# Replacements in an antibody Fv against a MaoC-like domain-containing protein

The target is a MaoC-like domain-containing protein: MTITYDSVSVGDALPPHTSAPISRHTLALYCGASGDHNPIHVDSDFARSSGMPDVFAHGMLSMAFLAQLLTKWVPQEQIRHWGVRFTSITPVQVKVQCTGKVIEKFEADGERRVRLEITAATDKGQQTLAGDAIVALP

The starting Fv, numbered sequentially along each chain: VH: EVKLVESEGGLVQPGSSMKFSCTASGFFLIELSNAWVRQVPGKGLEWVANIEPGGGNSDYLDSLKSRFIISRDNAKNILYLQMSSLKSEDTATYYCARDDGDLGYAYWGQGTTLTVSS VL: DIVMTQSQKFMSTSVGDRVSVTCKASQNIGSYLAWYQQKPGQSPKALIYSASNRASGVPDRFTGSGSGTDFTLTINNVQSEDLAYFCQQYRIRSSTFGGGTKLEIK

In silico complex, binder last:
Amino acid sequence: MTITYDSVSVGDALPPHTSAPISRHTLALYCGASGDHNPIHVDSDFARSSGMPDVFAHGMLSMAFLAQLLTKWVPQEQIRHWGVRFTSITPVQVKVQCTGKVIEKFEADGERRVRLEITAATDKGQQTLAGDAIVALP
Amino acid sequence: EVKLVESEGGLVQPGSSMKFSCTASGFFLIELSNAWVRQVPGKGLEWVANIEPGGGNSDYLDSLKSRFIISRDNAKNILYLQMSSLKSEDTATYYCARDDGDLGYAYWGQGTTLTVSS
Amino acid sequence: DIVMTQSQKFMSTSVGDRVSVTCKASQNIGSYLAWYQQKPGQSPKALIYSASNRASGVPDRFTGSGSGTDFTLTINNVQSEDLAYFCQQYRIRSSTFGGGTKLEIK
Repeated sequence: MTITYDSVSVGDALPPHTSAPISRHTLALYCGASGDHNPIHVDSDFARSSGMPDVFAHGMLSMAFLAQLLTKWVPQEQIRHWGVRFTSITPVQVKVQCTGKVIEKFEADGERRVRLEITAATDKGQQTLAGDAIVALP
Repeated sequence: EVKLVESEGGLVQPGSSMKFSCTASGFFLIELSNAWVRQVPGKGLEWVANIEPGGGNSDYLDSLKSRFIISRDNAKNILYLQMSSLKSEDTATYYCARDDGDLGYAYWGQGTTLTVSS
Repeated sequence: DIVMTQSQKFMSTSVGDRVSVTCKASQNIGSYLAWYQQKPGQSPKALIYSASNRASGVPDRFTGSGSGTDFTLTINNVQSEDLAYFCQQYRIRSSTFGGGTKLEIK
């Protein structure tokens, strides 16, 4: 189903997206797939020696879940911009809860667009990513 | 109890270097973003630099990027600001602050003053 | 760069009054706006986060409103001290602050 500019209002929420709990197995697989081999994400002994209680997820893994919020809503080629700031770590074994809201409708470069406020947080309520996106809507 | 405590300030001559530290307690610096913010006496607040949680990238006010370095010692739980080629316009009170995401900068140190004067 | 403008640098008022401090962002920042209070010689103290939520321990005489580009801090029952109020956008890592509004209490 195609989301259209006229079907969207400022204040509308995107369908939420929630990850499975981030397992140590997921971190091991993501370490290999992403090329981010920092042992803080996969080696509990290393993490504890660094002053942390345990390993935590790669920041880019949390971004991947937040990107799924957008790609589940619109085709990827309609995304003109998106970006985040990292606000806290994503601990191992949490779920990543992604939400989005339309904050602006506008035209640019001959194209109708919406601006989104997008957020990732743990299922314990801690925000991990704060971001925005610009999406073209037909 | 969350606390942020900056190192002693100082009086230095133009062209000098100085390093501030900010010791954190009640949380681990690696868990959240942290920032340095400065304030010229009687003036507004100016963001200087930020370091991300985790393996964290840094970002700087464009005019300071070539002279200032933010860093973090995760094991000692200390945030640093290394300042080089100091100028009189760098005279300010410097605050470390914890960036609490959607809560904004919820915790601030008490500030430390740098004076750059010939 | 996102420029934050507090158009009034000084506001005269009296104890017990209601005042509104305004802040305008140069682009849409959604709800990523905070308000800070600063007393002379002290560090800033968080008042409002996410445009409208009071920080822990902040009395309900402080209320924040607005979203997008136009924001207001409303202060009821103004107290007798000279205080400054700053807005901050934190939508992006390169956060920026307004120039501040100082209340001059009669």

Nothing here is measured in an assay; all structures and effects on binding are computed predictions.

## Heavy E31M and G55K, light Y32R

Relative to the starting design, heavy E31M and G55K with light Y32R make the Fv a better predicted binder. Light Tyr32 lies against target Glu117 and Ala130 and hydrogen-bonds to Thr119. Arginine keeps these contacts, adding a salt bridge to target Glu117 and hydrogen bonds to the Ile118 and Gly131 backbones.

Heavy Met31 retains glutamate's contacts with target Met52 and Ile89, nonpolar neighbours that plausibly suit it better. Heavy position 55 has no stable contact before or after, while heavy Ile30 and Ser33 each lose one. Credit cannot be divided, and all three replacements enter the parent sequence, the best design so far.

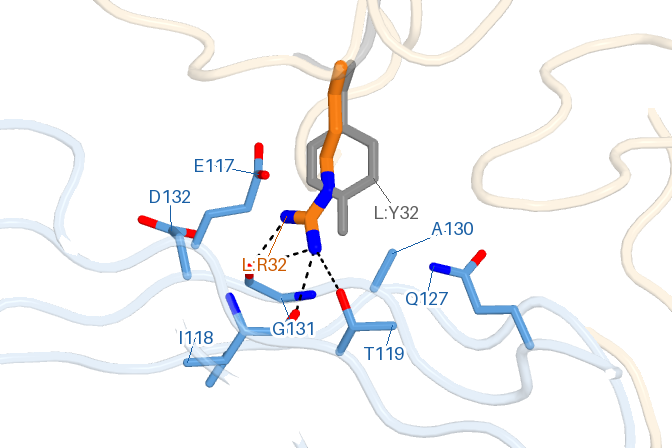
Light Y32R near target Glu117, Thr119 and Gly131, with the old side chain gray, the new orange and target residues blue. The close-ups each come from a single predicted structure, whose polar contacts are dashed; some don't hold up in repeat predictions, and the text doesn't count them.

## Heavy L103Y

Heavy L103Y is predicted to be detrimental to binding, relative to the parent sequence. Neither leucine nor tyrosine holds a lasting target contact at this CDR-H3 position, so contacts do not explain the loss. Leucine stays.

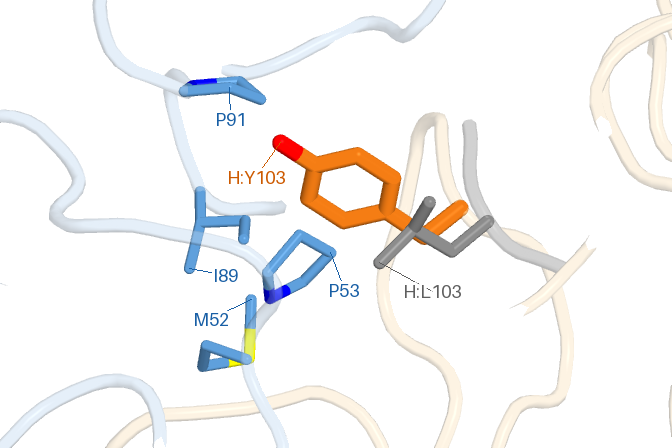
Heavy L103Y, with the old binder laid onto the new pose, and target Met52, Pro53 and Ile89.

## Heavy F28Q

Within CDR-H1, heavy F28Q increases predicted affinity over the parent sequence. Both residues only graze target Gly51, so contacts offer no explanation; perhaps a polar amide suits a scarcely buried site better than an aromatic ring. Glutamine is carried forward.

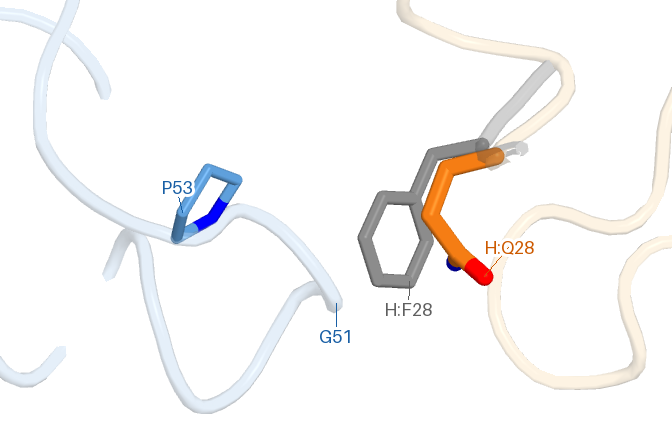
Heavy F28Q beside target Gly51 and Pro53.

## Light G30H, S31G, Y90F and I92L

The candidate with light G30H, S31G, Y90F and I92L is expected to bind far less strongly than the parent sequence. Light His30 gains packing against target Ile103 and Arg115, but light Gly31 loses both of serine's hydrogen bonds to target Glu117. Light Asn28 and Arg32 each lose a bond too. The CDR-L3 replacements leave their contacts unchanged, suggesting that the damage lies in CDR-L1. None is kept.

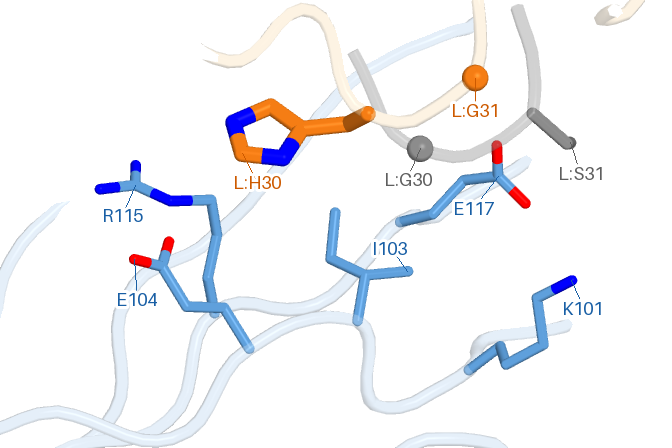
Light G30H and S31G near target Ile103, Arg115 and Glu117.

## Heavy Q28E and P53G, light N28L

Heavy Q28E and P53G with light N28L make a much poorer predicted binder than the parent sequence, which stands. The candidate has no reliable pose. Plausibly, glycine gives up proline's packing against target Phe86, Thr87 and Ser88, and leucine cannot reproduce asparagine's hydrogen bond to the target Ile103 backbone.

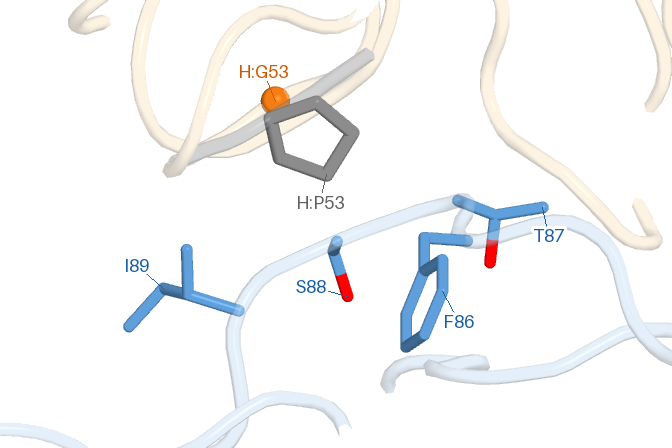
Heavy P53G, laid onto the parent's pose, near target Phe86, Thr87 and Ser88.

## Light R32Q

Light R32Q is predicted to be highly detrimental relative to the parent sequence. Glutamine still touches and hydrogen-bonds to target Glu117, but the salt bridge disappears, along with bonds to target Ile118, Thr119 and Gly131. Heavy Asp102 also loses a bond to target Gln127. This single replacement suggests that the site needs arginine's reach, charge and multiple donors. Arginine stays.

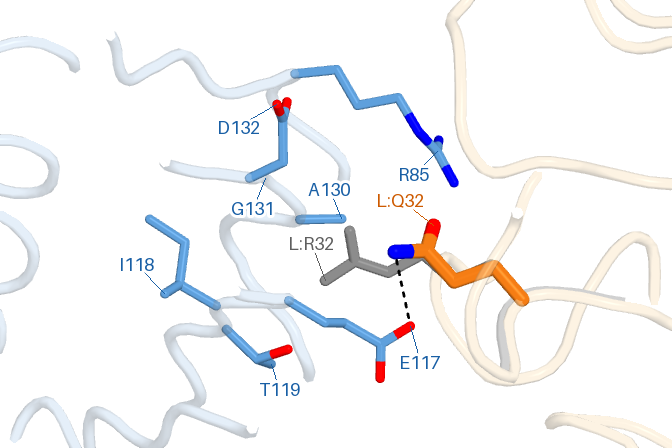
Light R32Q among target Glu117, Ile118, Thr119 and Gly131.

## Heavy S33A and G54L, light N28D and S31K

Together, heavy S33A and G54L with light N28D and S31K sharply decrease predicted affinity, and the parent sequence remains. The pose is uncertain. In the parent, the heavy Ser33, light Asn28 and light Ser31 side chains hydrogen-bond to target Phe86, Ile103 and Glu117 respectively; replacing all three donors may be too costly.

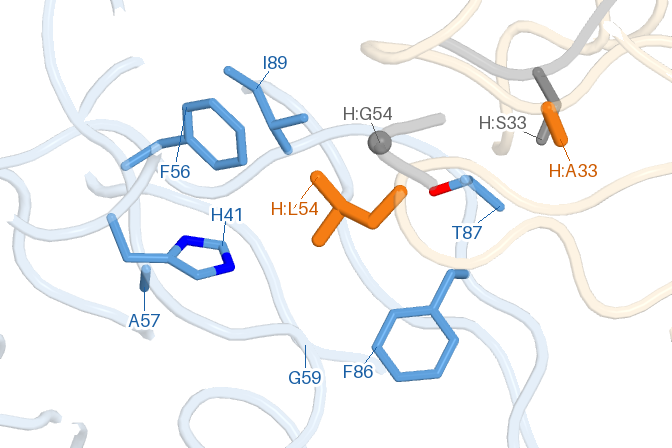
Heavy G54L and S33A with target Phe56, Phe86 and Thr87.

## Heavy P53A, light G30D and Y90W

With heavy P53A and light G30D and Y90W, modelled binding is far weaker than for the parent sequence. Heavy Ala53 gains a backbone bond to target Phe86 but packs only against Ser88. Light Asp30 forms a salt bridge with target Lys101 yet approaches the like-charged Glu117, to which light Ser31 loses both bonds. Light Trp90 trades a backbone bond to target Arg85 for packing against Gln127 and Ala130. The gains apparently fail to compensate, and the candidate is dropped.

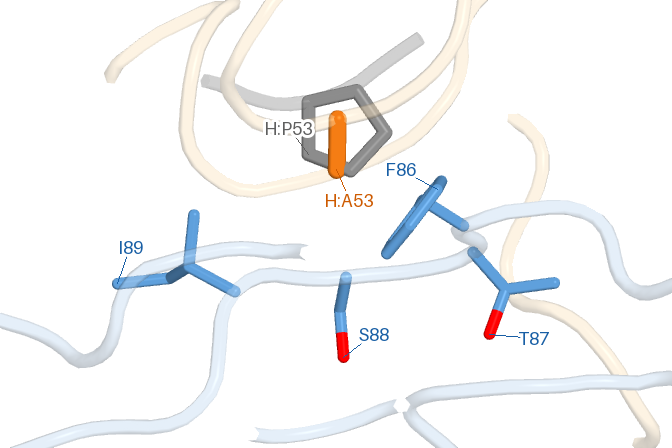
Heavy P53A beside target Phe86, Thr87 and Ser88.

## Heavy G54D

Relative to the parent sequence, heavy G54D makes a roughly equivalent predicted binder. Where glycine only skims the target, aspartate rests against target Phe56, and heavy Glu52 gains a bond to the target Phe86 backbone. The cost of stripping water from a carboxylate may offset these gains. Glycine stays.

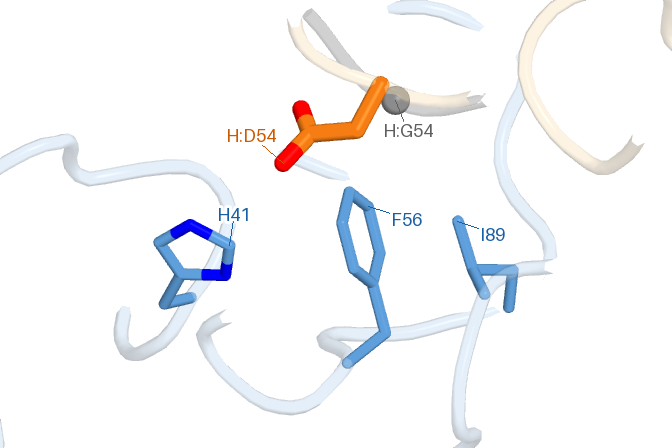
Heavy G54D near target His41, Phe56 and Ile89.

## Heavy M31Q and P53L, light G30R

Heavy M31Q and P53L with light G30R are expected to harm binding greatly, so the parent sequence is retained. No dependable pose emerges. In the parent, heavy Met31 nestles against target Met52, Pro53 and Ile89, a nonpolar patch that may suit glutamine poorly, but either other replacement could be responsible.

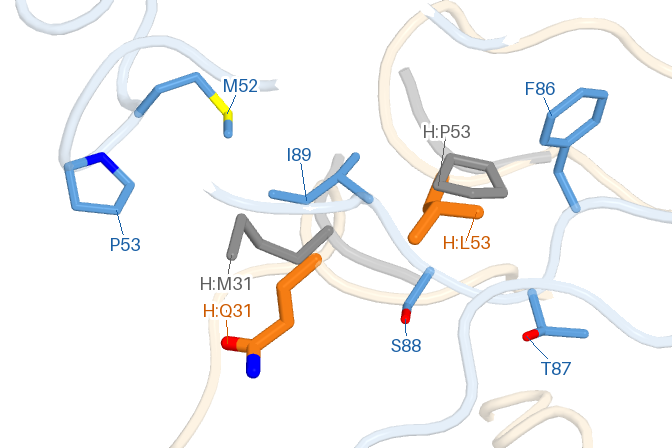
Heavy M31Q and P53L, laid onto the parent's pose, near target Met52, Phe86 and Ile89.

## Heavy G101Y

Within CDR-H3, heavy G101Y greatly decreases predicted affinity relative to the parent sequence. Glycine hardly reaches the target, whereas tyrosine packs against target Arg85, Thr87, Gln127 and Ala130. However, neighbouring heavy Asp102 loses both hydrogen bonds to target Gln127. The added bulk seems to disrupt more than it supplies, and glycine remains.

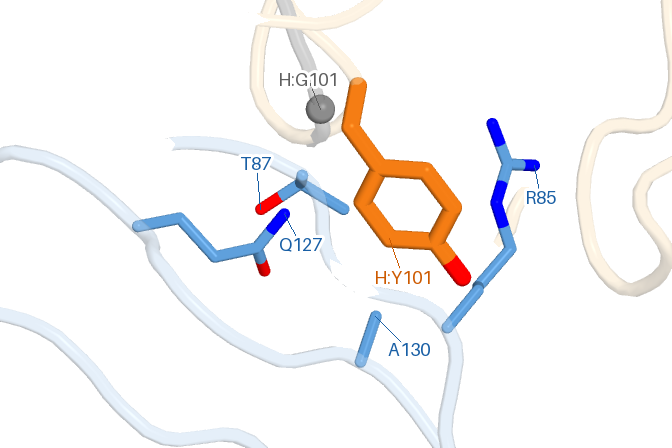
Heavy G101Y among target Arg85, Thr87, Gln127 and Ala130.

## Heavy S33N, light N28G, G30T and R32H

The candidate with heavy S33N and light N28G, G30T and R32H is predicted to bind much less strongly than the parent sequence, and is discarded. It cannot be placed reliably. Like glutamine, histidine is probably too short to reproduce light Arg32's network around target Glu117, though its effect is not isolated here.

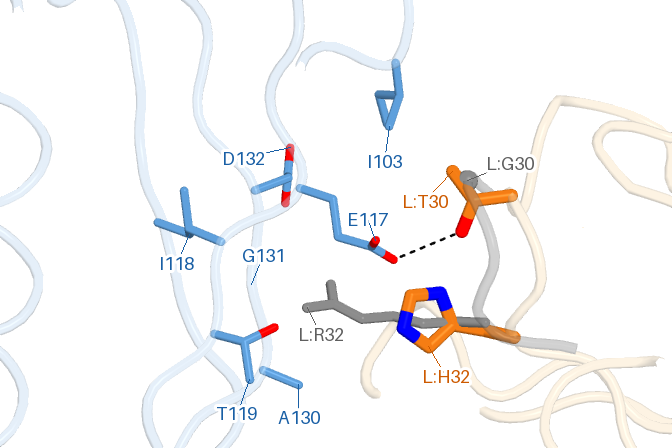
Light R32H and G30T with target Ile103, Glu117 and Thr119.

## Heavy I30A, G54F and G101R, light R91V

Heavy I30A, G54F and G101R with light R91V make a far poorer predicted binder, leaving the parent sequence in place. Without a trustworthy pose, explanations are tentative. Valine cannot keep light Arg91's salt bridge to target Asp132, alanine offers target Met52 less surface, and arginine again puts bulk at heavy position 101.

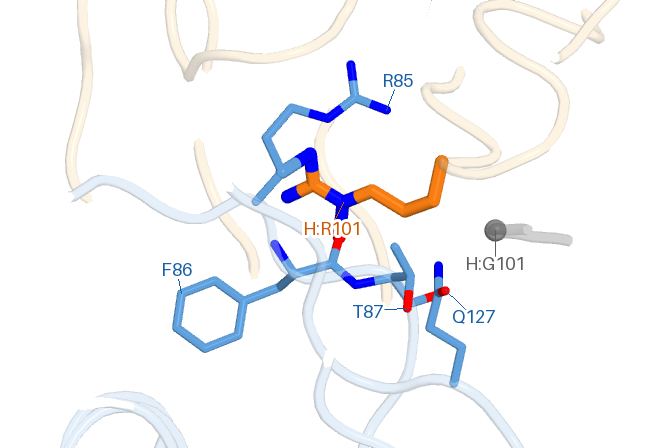
Heavy G101R with target Arg85, Thr87 and Gln127.

## Heavy I30P and P53N, light S31M and R93Q

Relative to the parent sequence, heavy I30P and P53N with light S31M and R93Q are predicted to be very detrimental. Heavy Pro30 loses target Met52, and light Met31 loses serine's bonds to target Glu117. Heavy Asn53 trades some packing for a bond to the target Ser88 backbone, while light position 93 remains peripheral. The whole pose changes, obscuring individual effects. None is retained.

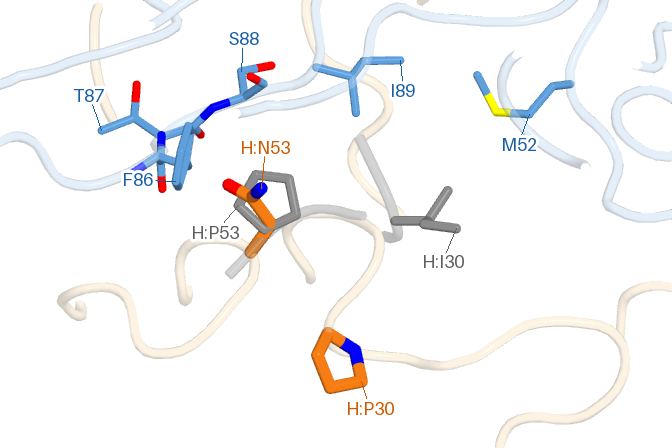
Heavy P53N and I30P with target Met52, Phe86 and Ser88.

## Heavy L32Q, E52Y and G101T

Heavy L32Q, E52Y and G101T steeply decrease computed affinity, so the parent sequence stands. Contacts at heavy positions 32 and 52 are unchanged, and heavy Thr101 adds packing and a hydrogen bond to target Thr87. These contacts leave the loss unexplained, although it fits a preference for heavy Gly101.

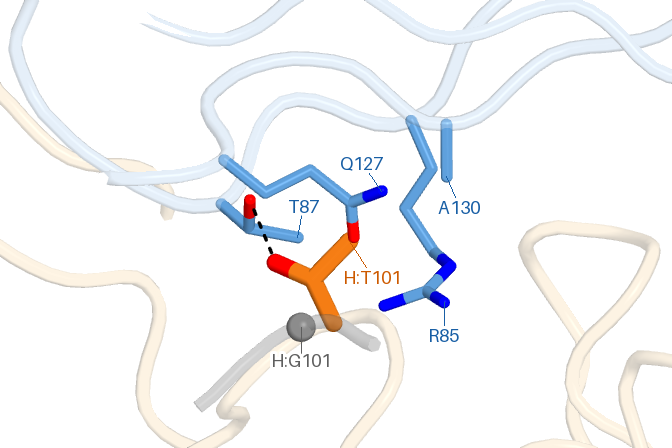
Heavy G101T near target Thr87 and Gln127.

## Heavy G54D, D100E and L103Y, light Y90F

The candidate with heavy G54D, D100E and L103Y and light Y90F is expected to bind more strongly than the parent sequence. Heavy Asp54 again meets target Phe56, and heavy Glu52 bonds to the target Phe86 backbone. Heavy Glu100 and Tyr103 newly brush target Gln127 and Gly125, respectively. The backbone bond to target Arg85 passes from light position 90 to light Ile92.

Alone, heavy G54D is about neutral and heavy L103Y unfavourable, so the gain presumably comes from the other replacements or the combination. All four are kept.

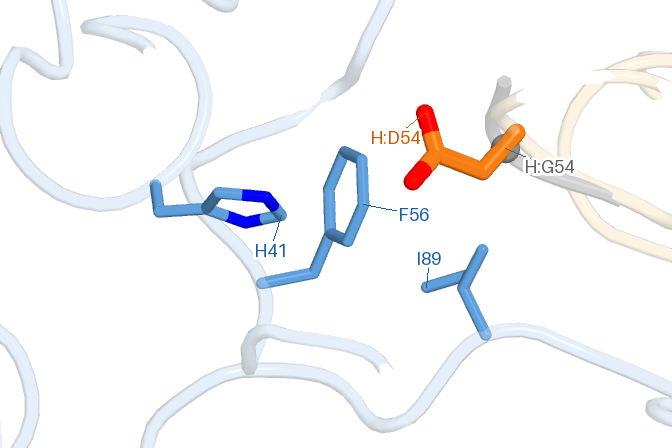
Heavy G54D beside target His41, Phe56 and Ile89.

## The resulting design

This last candidate is the best overall, predicted to bind far better than the start. It carries heavy F28Q, E31M, G54D, G55K, D100E and L103Y, and light Y32R and Y90F.

Its sequence: VH: EVKLVESEGGLVQPGSSMKFSCTASGFQLIMLSNAWVRQVPGKGLEWVANIEPDKGNSDYLDSLKSRFIISRDNAKNILYLQMSSLKSEDTATYYCARDEGDYGYAYWGQGTTLTVSS VL: DIVMTQSQKFMSTSVGDRVSVTCKASQNIGSRLAWYQQKPGQSPKALIYSASNRASGVPDRFTGSGSGTDFTLTINNVQSEDLAYFCQQFRIRSSTFGGGTKLEIK

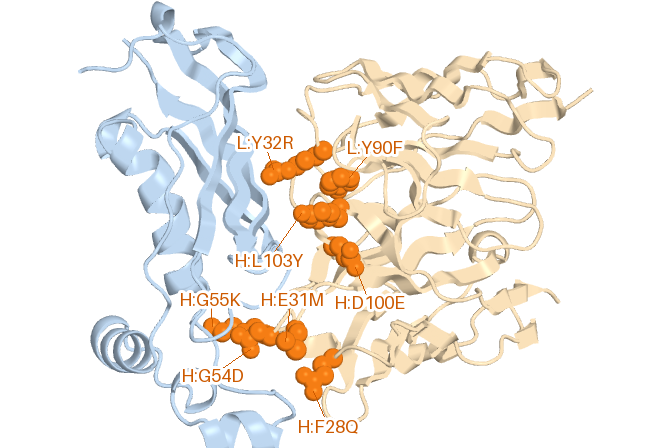
The final complex, with the target pale blue, the binder pale orange and side chains differing from the start as orange spheres.

## What this target wants

On the light chain, the predictions favor Arg32, a long, multiple hydrogen-bond donor beside target Glu117, Ile118, Thr119 and Gly131. Small polar residues, light Asn28 and Ser31, appear to support it, while light Arg91 pairs with target Asp132.

On the heavy chain, they favor nonpolar Ile30 and Met31 against target Met52, heavy Ser33 and Pro53 along target Phe86 to Ser88, and glutamine over phenylalanine at heavy position 28. In the final model, heavy Asp99 and Lys55 form salt bridges with target Arg85 and Asp36, and heavy Asp102 hydrogen-bonds to target Gln127.

The predictions most clearly disfavor glutamine at light position 32 and bulk at heavy position 101. Replacing heavy Pro53, or light Asn28, Gly30 or Ser31, also always accompanies large losses, though only within combinations. Extra packing seems a poor trade for established hydrogen bonds.